User: What surface does this 93-residue minibinder cover on its target, a CSN8/PSMD8/EIF3K domain-containing protein from Rhizopus?

Target: MKRWTGLEQKDTKETQFAKSLIHCIFVSENPIEYFKLYQQAPYYPYRLMMDQYHEKVRIRAIKTLRKAYLSVSLQWAKIWLGLEQEVEVVPMMNRLMQCVDRVDANLQVVHFIRSNNKKTNQA

Starting binder: NKKEEIEDKAENAENLDEIQAVMDEAKEFVKSLPLSEKRQKAADEVFKEIAKKIKELKEKGEEGSKEGNRELALLIIAAIIFFYELKDDDDDD

Predicted starting complex, target first:
Amino acid sequence: MKRWTGLEQKDTKETQFAKSLIHCIFVSENPIEYFKLYQQAPYYPYRLMMDQYHEKVRIRAIKTLRKAYLSVSLQWAKIWLGLEQEVEVVPMMNRLMQCVDRVDANLQVVHFIRSNNKKTNQA
Amino acid sequence: NKKEEIEDKAENAENLDEIQAVMDEAKEFVKSLPLSEKRQKAADEVFKEIAKKIKELKEKGEEGSKEGNRELALLIIAAIIFFYELKDDDDDD
Repeated sequence: MKRWTGLEQKDTKETQFAKSLIHCIFVSENPIEYFKLYQQAPYYPYRLMMDQYHEKVRIRAIKTLRKAYLSVSLQWAKIWLGLEQEVEVVPMMNRLMQCVDRVDANLQVVHFIRSNNKKTNQA
Repeated sequence: NKKEEIEDKAENAENLDEIQAVMDEAKEFVKSLPLSEKRQKAADEVFKEIAKKIKELKEKGEEGSKEGNRELALLIIAAIIFFYELKDDDDDD
């Protein structure tokens, strides 16, 4: 497993891409890096595989945002989820996880439904 | 376990015949996974493209380059990893 993630100077561009992709999924788990790699895919089978994985990356990314923040800007969430337009953020979050409590249109912020805060507030 | 065994074989493959053999093992392994019909079709297409590449390399010469063989081995490994992570995909909604 570690051999697949170590970059070497003599690696071809495709080998470098494959190692970076495996590293992204297992180690960094960075959705911004994942969507950047998707745009760089050098060979059709990589796109086929990554197309099947997009939803899982987005679900994990939403879970990470919810764990770290009570709310996020639409602009940041767009970048984090690899979306082209801010208008896509709320529909995506609700389709995948039903996680949006409300949207503050003036501040352009999404507020998450908080289960952990429920428990803390009751204690 | 079978996934790690195939990955090790891919990493150690030294020629196109060994790459072909491990690709065949990987294809059968992924077929055995509990994947949706859509994902099984995507996997079939991935392995079809790998098989096409192996055939092209064999037709151009008896042995692919060491660099080309490594590219194929890593693609096979990546395919196993991706579809294995998608098995039983009830990634909490």

Reply: It covers a mostly helical patch, including the target's stretches from Glu14 to Phe26 and Tyr43 to Lys56, plus Trp4 in a loop. The binder meets it mainly with helices 3 and 4. All structures are computed, and every outcome rests on a model's scoring of the interface, unconfirmed by experiment.

User: Take the binder mutations E7D/E49D/E67L/L75D. Glu7 grazes the target's Trp4, Glu49 contacts its Tyr43, Tyr44 and Pro45, Glu67 its Thr12, and Leu75 its Tyr43, Pro45 and Tyr46. What happens?

Reply: This design is far inferior by the score. Asp49 keeps only the target's Pro45. Asp75 hydrogen-bonds to its Tyr43 and Tyr46 but sits near its negative Glu14. Replacing hydrophobic packing with a repelled charge may be costly, though no mutation is isolated.

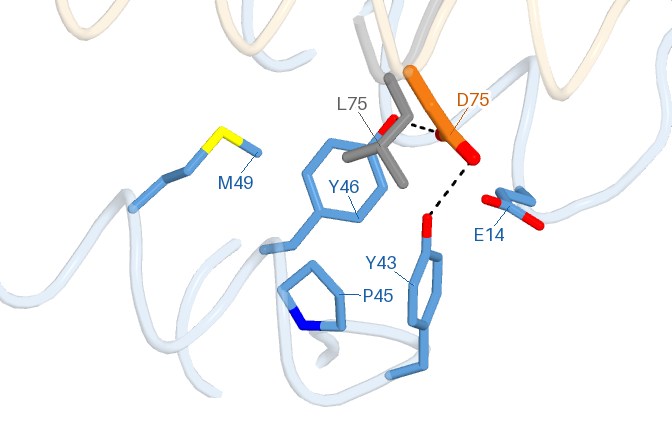
L75D beside the target's Glu14, Tyr43 and Tyr46, with the old side chain gray, the new orange and target residues blue. The close-ups each come from a single predicted structure, whose polar contacts are dashed; the description keeps to bonds found in a majority of the models.

User: What about R39T/I77M/A78F/D91L? Arg39 brushes the target's Gln52, Ile77 rests on its Trp4, Ala78 barely reaches its Tyr46 and Met49, and Asp91 has no lasting contact.

Reply: The combination is predicted to impair binding. Met77 still meets the target's Trp4, while Phe78 reaches its Leu21, Ile22, Tyr46 and Met49. The binder's Phe82 loses Leu21, so the added ring may crowd its neighbor, but the other mutations could contribute.

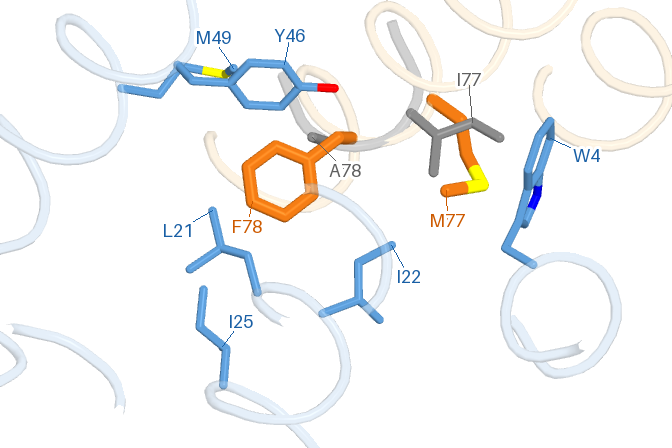
A78F and I77M with the target's Trp4, Leu21, Ile22, Tyr46 and Met49.

User: And E85D? In helix 4, Glu85 lies against the target's Tyr53 and makes a backbone hydrogen bond with its Lys56.

Reply: It is superior by the score and becomes the baseline. Asp85 keeps those contacts and adds packing on the target's Phe26, a hydrogen bond to its Tyr53 and a salt bridge with its Lys56. The shorter side chain probably places the same charge better.

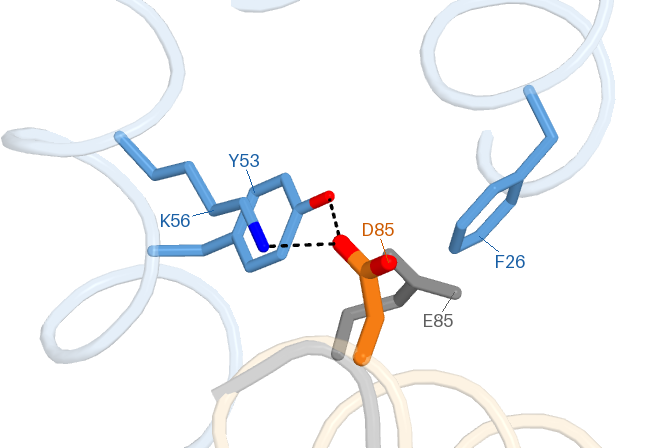
E85D with the target's Phe26, Tyr53 and Lys56.

User: The binder's Glu71 hydrogen-bonds to the target's Thr12 but lies near its like-charged Glu14. How does E71K fare?

Reply: The reversal is predicted to impair binding. Lys71 touches both residues, but loses the hydrogen bond and forms no salt bridge. The binder's Leu74 and Leu75 also shed contacts. These losses apparently outweigh any relief from repulsion.

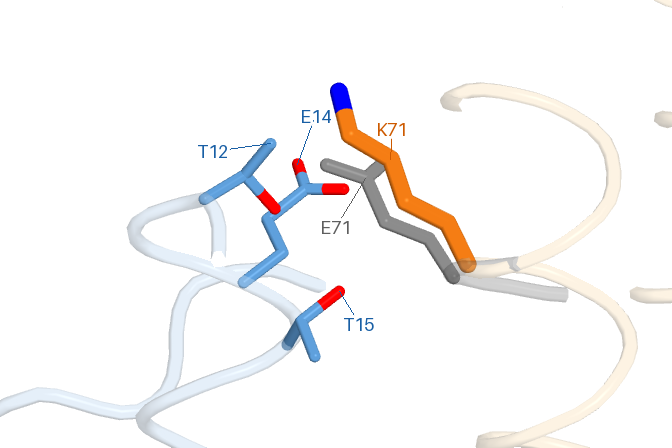
E71K with the target's Thr12, Glu14 and Thr15.

User: What does D85F do, given Asp85's packing on the target's Phe26 and bonds to its Tyr53 and Lys56?

Reply: The design is inferior by the score. Phe85 packs against the target's Ile25 and Phe26 and keeps the backbone bond, but gives up the salt bridge and the Tyr53 hydrogen bond. Hydrophobic contact seems a poor substitute here.

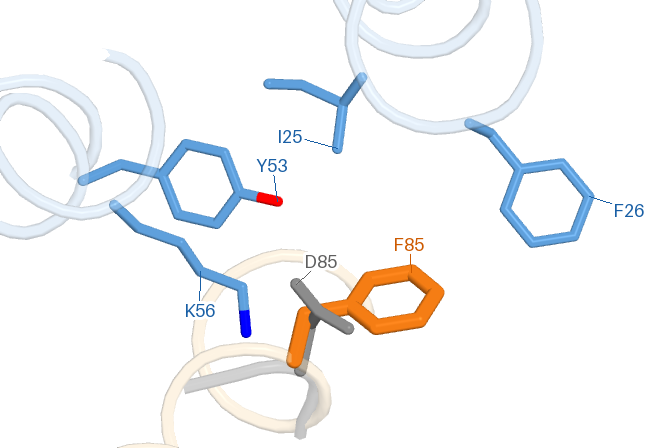
D85F with the target's Ile25, Phe26, Tyr53 and Lys56.

User: And D91E, near the binder's C-terminus, where Asp91 has no steady partner on the target?

Reply: The score is essentially unchanged, so the baseline stays. Glu91 finds no partner either, as might be expected of a conservative mutation outside the interface.

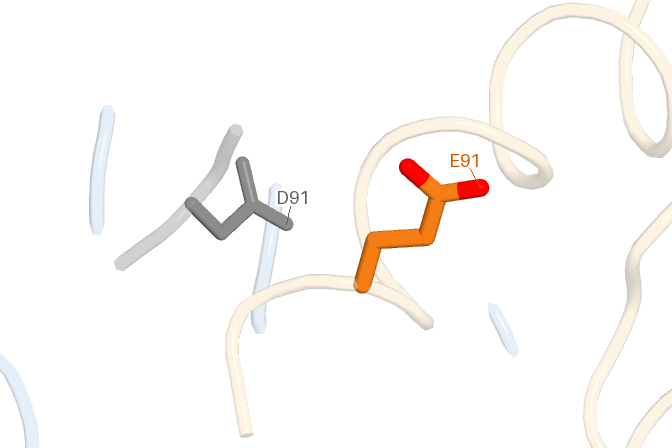
D91E, with the old binder overlaid on the new pose and no target residue close enough to draw.

User: Ile81, in the binder's helix 4, touches the target's Met1, Trp4 and Phe26. What comes of I81L?

Reply: It is predicted to improve binding and is carried forward. Leu81 keeps those partners and adds the target's Ile22. Leucine branches farther from the backbone than isoleucine, which may fit this hydrophobic patch better, and it generally favors helices.

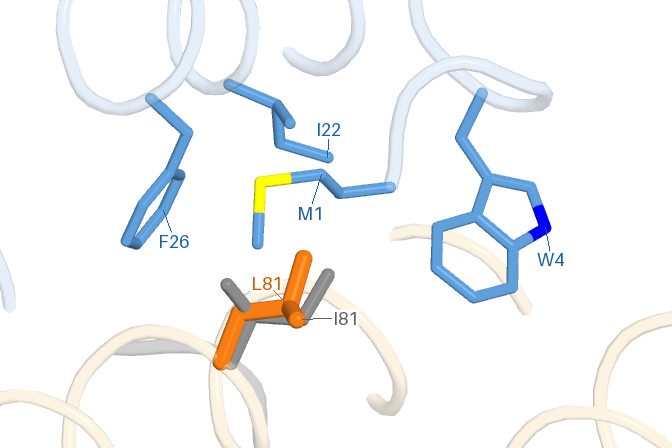
I81L with the target's Met1, Trp4, Ile22 and Phe26.

User: How about A78M? The binder's Ala78 only skims the target's Ile22, Tyr46 and Met49.

Reply: By the score, it is inferior. Met78 packs on all of these plus the target's Ala18 and Leu21, but the binder's Glu7 and Leu81 lose the target's Trp4, and Leu74 loses its Lys19. As with phenylalanine earlier, bulk here may displace other contacts.

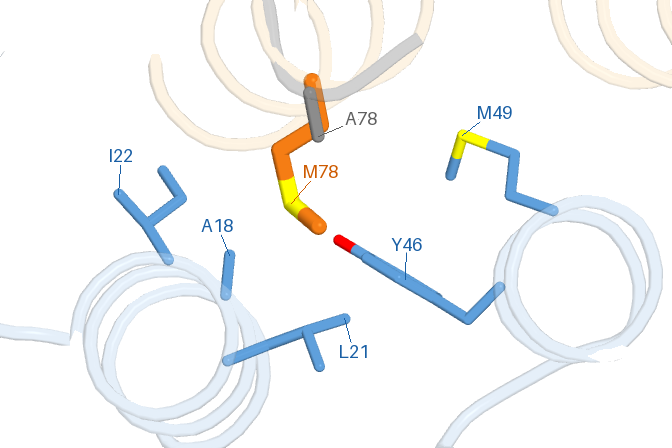
A78M with the target's Ala18, Leu21, Ile22, Tyr46 and Met49.

User: In this baseline, Asp85 pairs with the target's Arg60 as well as Lys56, and still contacts its Phe26 and Tyr53. What about D85Y?

Reply: That mutation is predicted to impair binding. Tyr85 retains only the target's Phe26 and the backbone bond with its Lys56. A hydroxyl apparently cannot replace a carboxylate beside these positive residues.

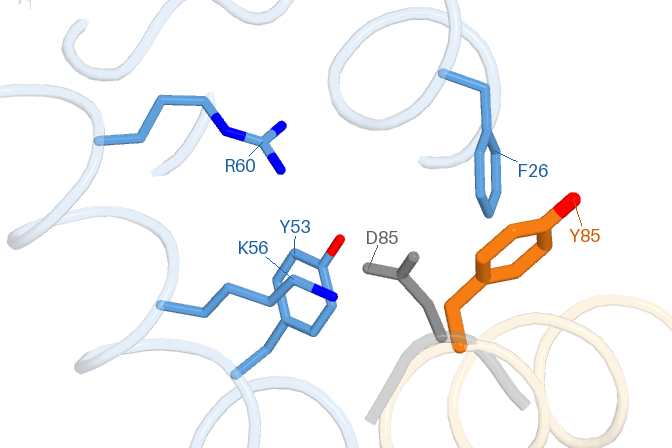
D85Y with the target's Phe26, Tyr53, Lys56 and Arg60.

User: And K38Q in helix 3, where Lys38 just brushes the target's Gln52?

Reply: It scores about level with the baseline and is not kept. Gln38 is equally peripheral, so the lost charge seems unimportant.

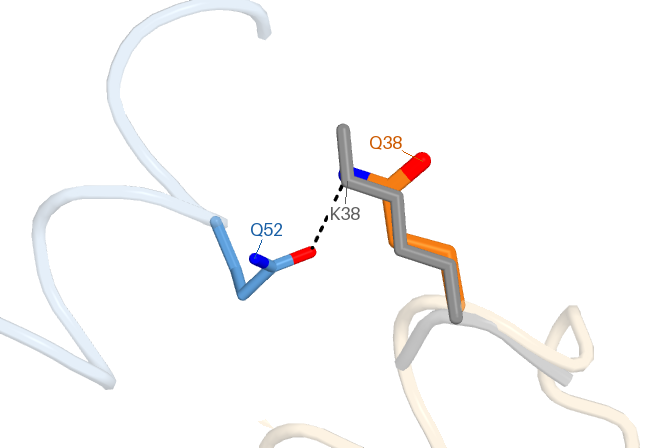
K38Q near the target's Gln52.

User: The binder's Phe82 nestles among the target's Leu21, Ile25, Phe26, Met49, Met50 and Tyr53. What follows from F82T?

Reply: Predicted binding hardly changes, and the baseline stands. Thr82 touches only the target's Tyr53, while the binder's Ala78 settles against its Met49. The contacts do not explain why losing so much packing costs so little.

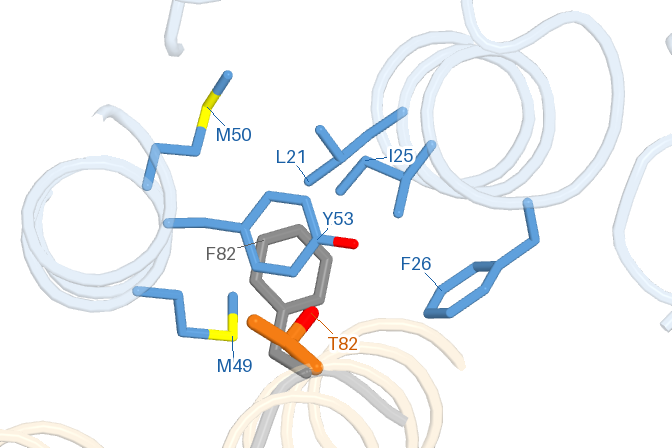
F82T with the target's Leu21, Ile25, Phe26, Met49, Met50 and Tyr53.

User: What about R39A, given Arg39's slight contact with the target's Gln52?

Reply: The score is comparable, so Arg39 stays. Ala39 also barely reaches the target's Gln52, which the binder's Lys38 now packs against. The long side chain appears dispensable.

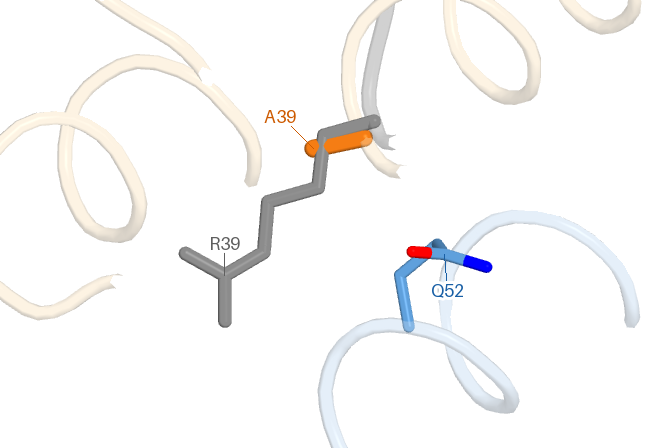
R39A near the target's Gln52.

User: Consider E11D/V46I/K53F/F82L. Glu11 forms a salt bridge with the target's Arg3, Val46 rests on its Leu48 and Met49, Lys53 grazes its Tyr43, and Phe82 occupies the same hydrophobic pocket. How does this compare?

Reply: It is superior by the score, and all four mutations enter the baseline. Asp11 keeps the salt bridge and adds packing on the target's Arg3. Ile46 and Phe53 both reach its Pro45, and Leu82 holds its Ile25, Phe26, Met49 and Tyr53. Fuller cover around Pro45 may help, but no single mutation can be credited.

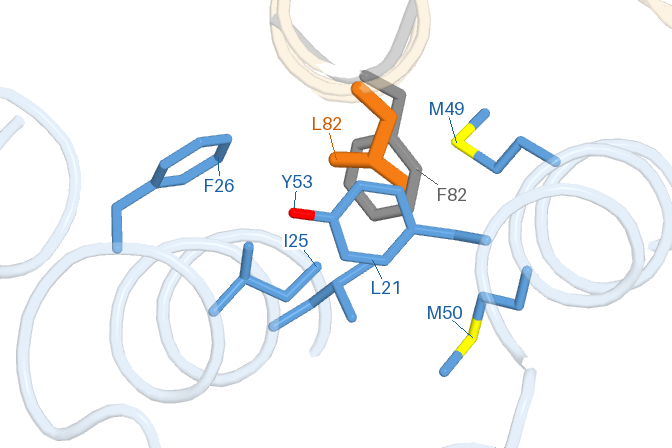
F82L with the target's Leu21, Ile25, Phe26, Met49, Met50 and Tyr53.

User: With Leu82 against the target's Ile25, Phe26, Met49 and Tyr53, what does L82W do?

Reply: It is predicted to impair binding severely. Trp82 adds the target's Leu21 and a hydrogen bond to its Met49 backbone, yet the binder's Arg39, Leu74 and Phe83 each lose a contact. Since threonine, leucine and phenylalanine are accommodated, tryptophan is probably too large.

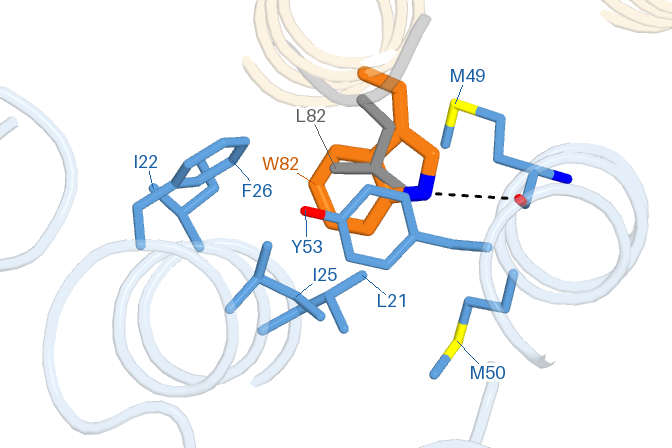
L82W with the target's Leu21, Ile25, Phe26, Met49 and Tyr53.

User: And D11T/E71K/L75K/I77R? Asp11 pairs with the target's Arg3, Glu71 hydrogen-bonds to its Thr12 and Tyr43, Leu75 lies on its Pro45 and Tyr46, and Ile77 on its Trp4.

Reply: This design is far inferior by the score. The model cannot place it reliably, so its contacts are unknown. Removing a salt-bridging acid and putting charges at hydrophobic sites could both hurt. E71K is unfavorable alone, but its share here is unclear.

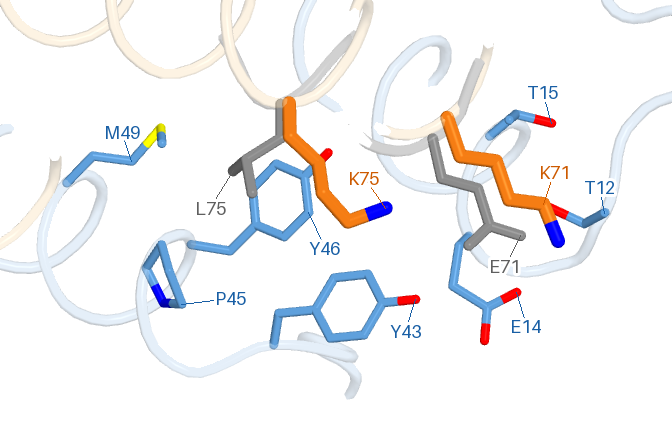
E71K and L75K overlaid on the earlier design's pose, with the target's Thr12, Glu14, Tyr43, Pro45 and Tyr46.

User: The binder's Leu74 touches the target's Trp4, Thr15, Ala18 and Lys19. What about L74I?

Reply: Predicted binding is much the same, and leucine stays. Ile74 trades the target's Thr15 for its Ile22, suggesting that either hydrophobic shape fits.

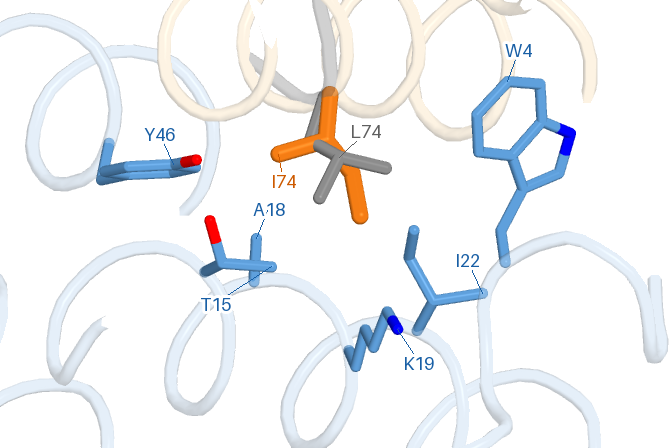
L74I with the target's Trp4, Thr15, Ala18, Lys19 and Ile22.

User: Which design is best overall?

Reply: The one carrying E11D/V46I/K53F/I81L/F82L/E85D, which is far superior to the start by the score and has a confidently predicted interface.

Final binder: NKKEEIEDKADNAENLDEIQAVMDEAKEFVKSLPLSEKRQKAADEIFKEIAKFIKELKEKGEEGSKEGNRELALLIIAAILLFYDLKDDDDDD

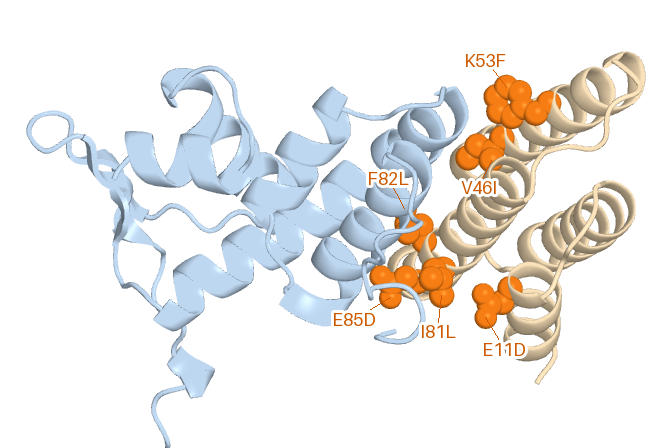
The final complex, with the target pale blue, the binder pale orange and side chains that differ from the start as orange spheres.

User: What does this target want from a binder?

Reply: The predictions favor medium-sized hydrophobic side chains along binder helix 4: leucine or isoleucine at 74, Leu75 against the target's Pro45 and Tyr46, Ile77 on its Trp4, and Leu81 between its Trp4, Ile22 and Phe26. Position 82 tolerates several sizes, with leucine in the best design. In helix 3, Ile46 and Phe53 cover the target's Pro45, though their individual value is untested.

Around this core, they favor binder acids: Asp85 facing the target's Tyr53, Lys56 and Arg60, and Glu71 bonding to its Thr12 and Tyr43. Asp11 also pairs with its Arg3. Binder positions 38, 39 and 91 appear to matter little.

They disfavor enlarging the binder's Ala78, tryptophan at 82, aromatics at 85 and lysine at 71. Charges at 75 or 77 also look risky, although they appear only in combinations. Extra contacts at one position seem not to pay when they cost contacts elsewhere.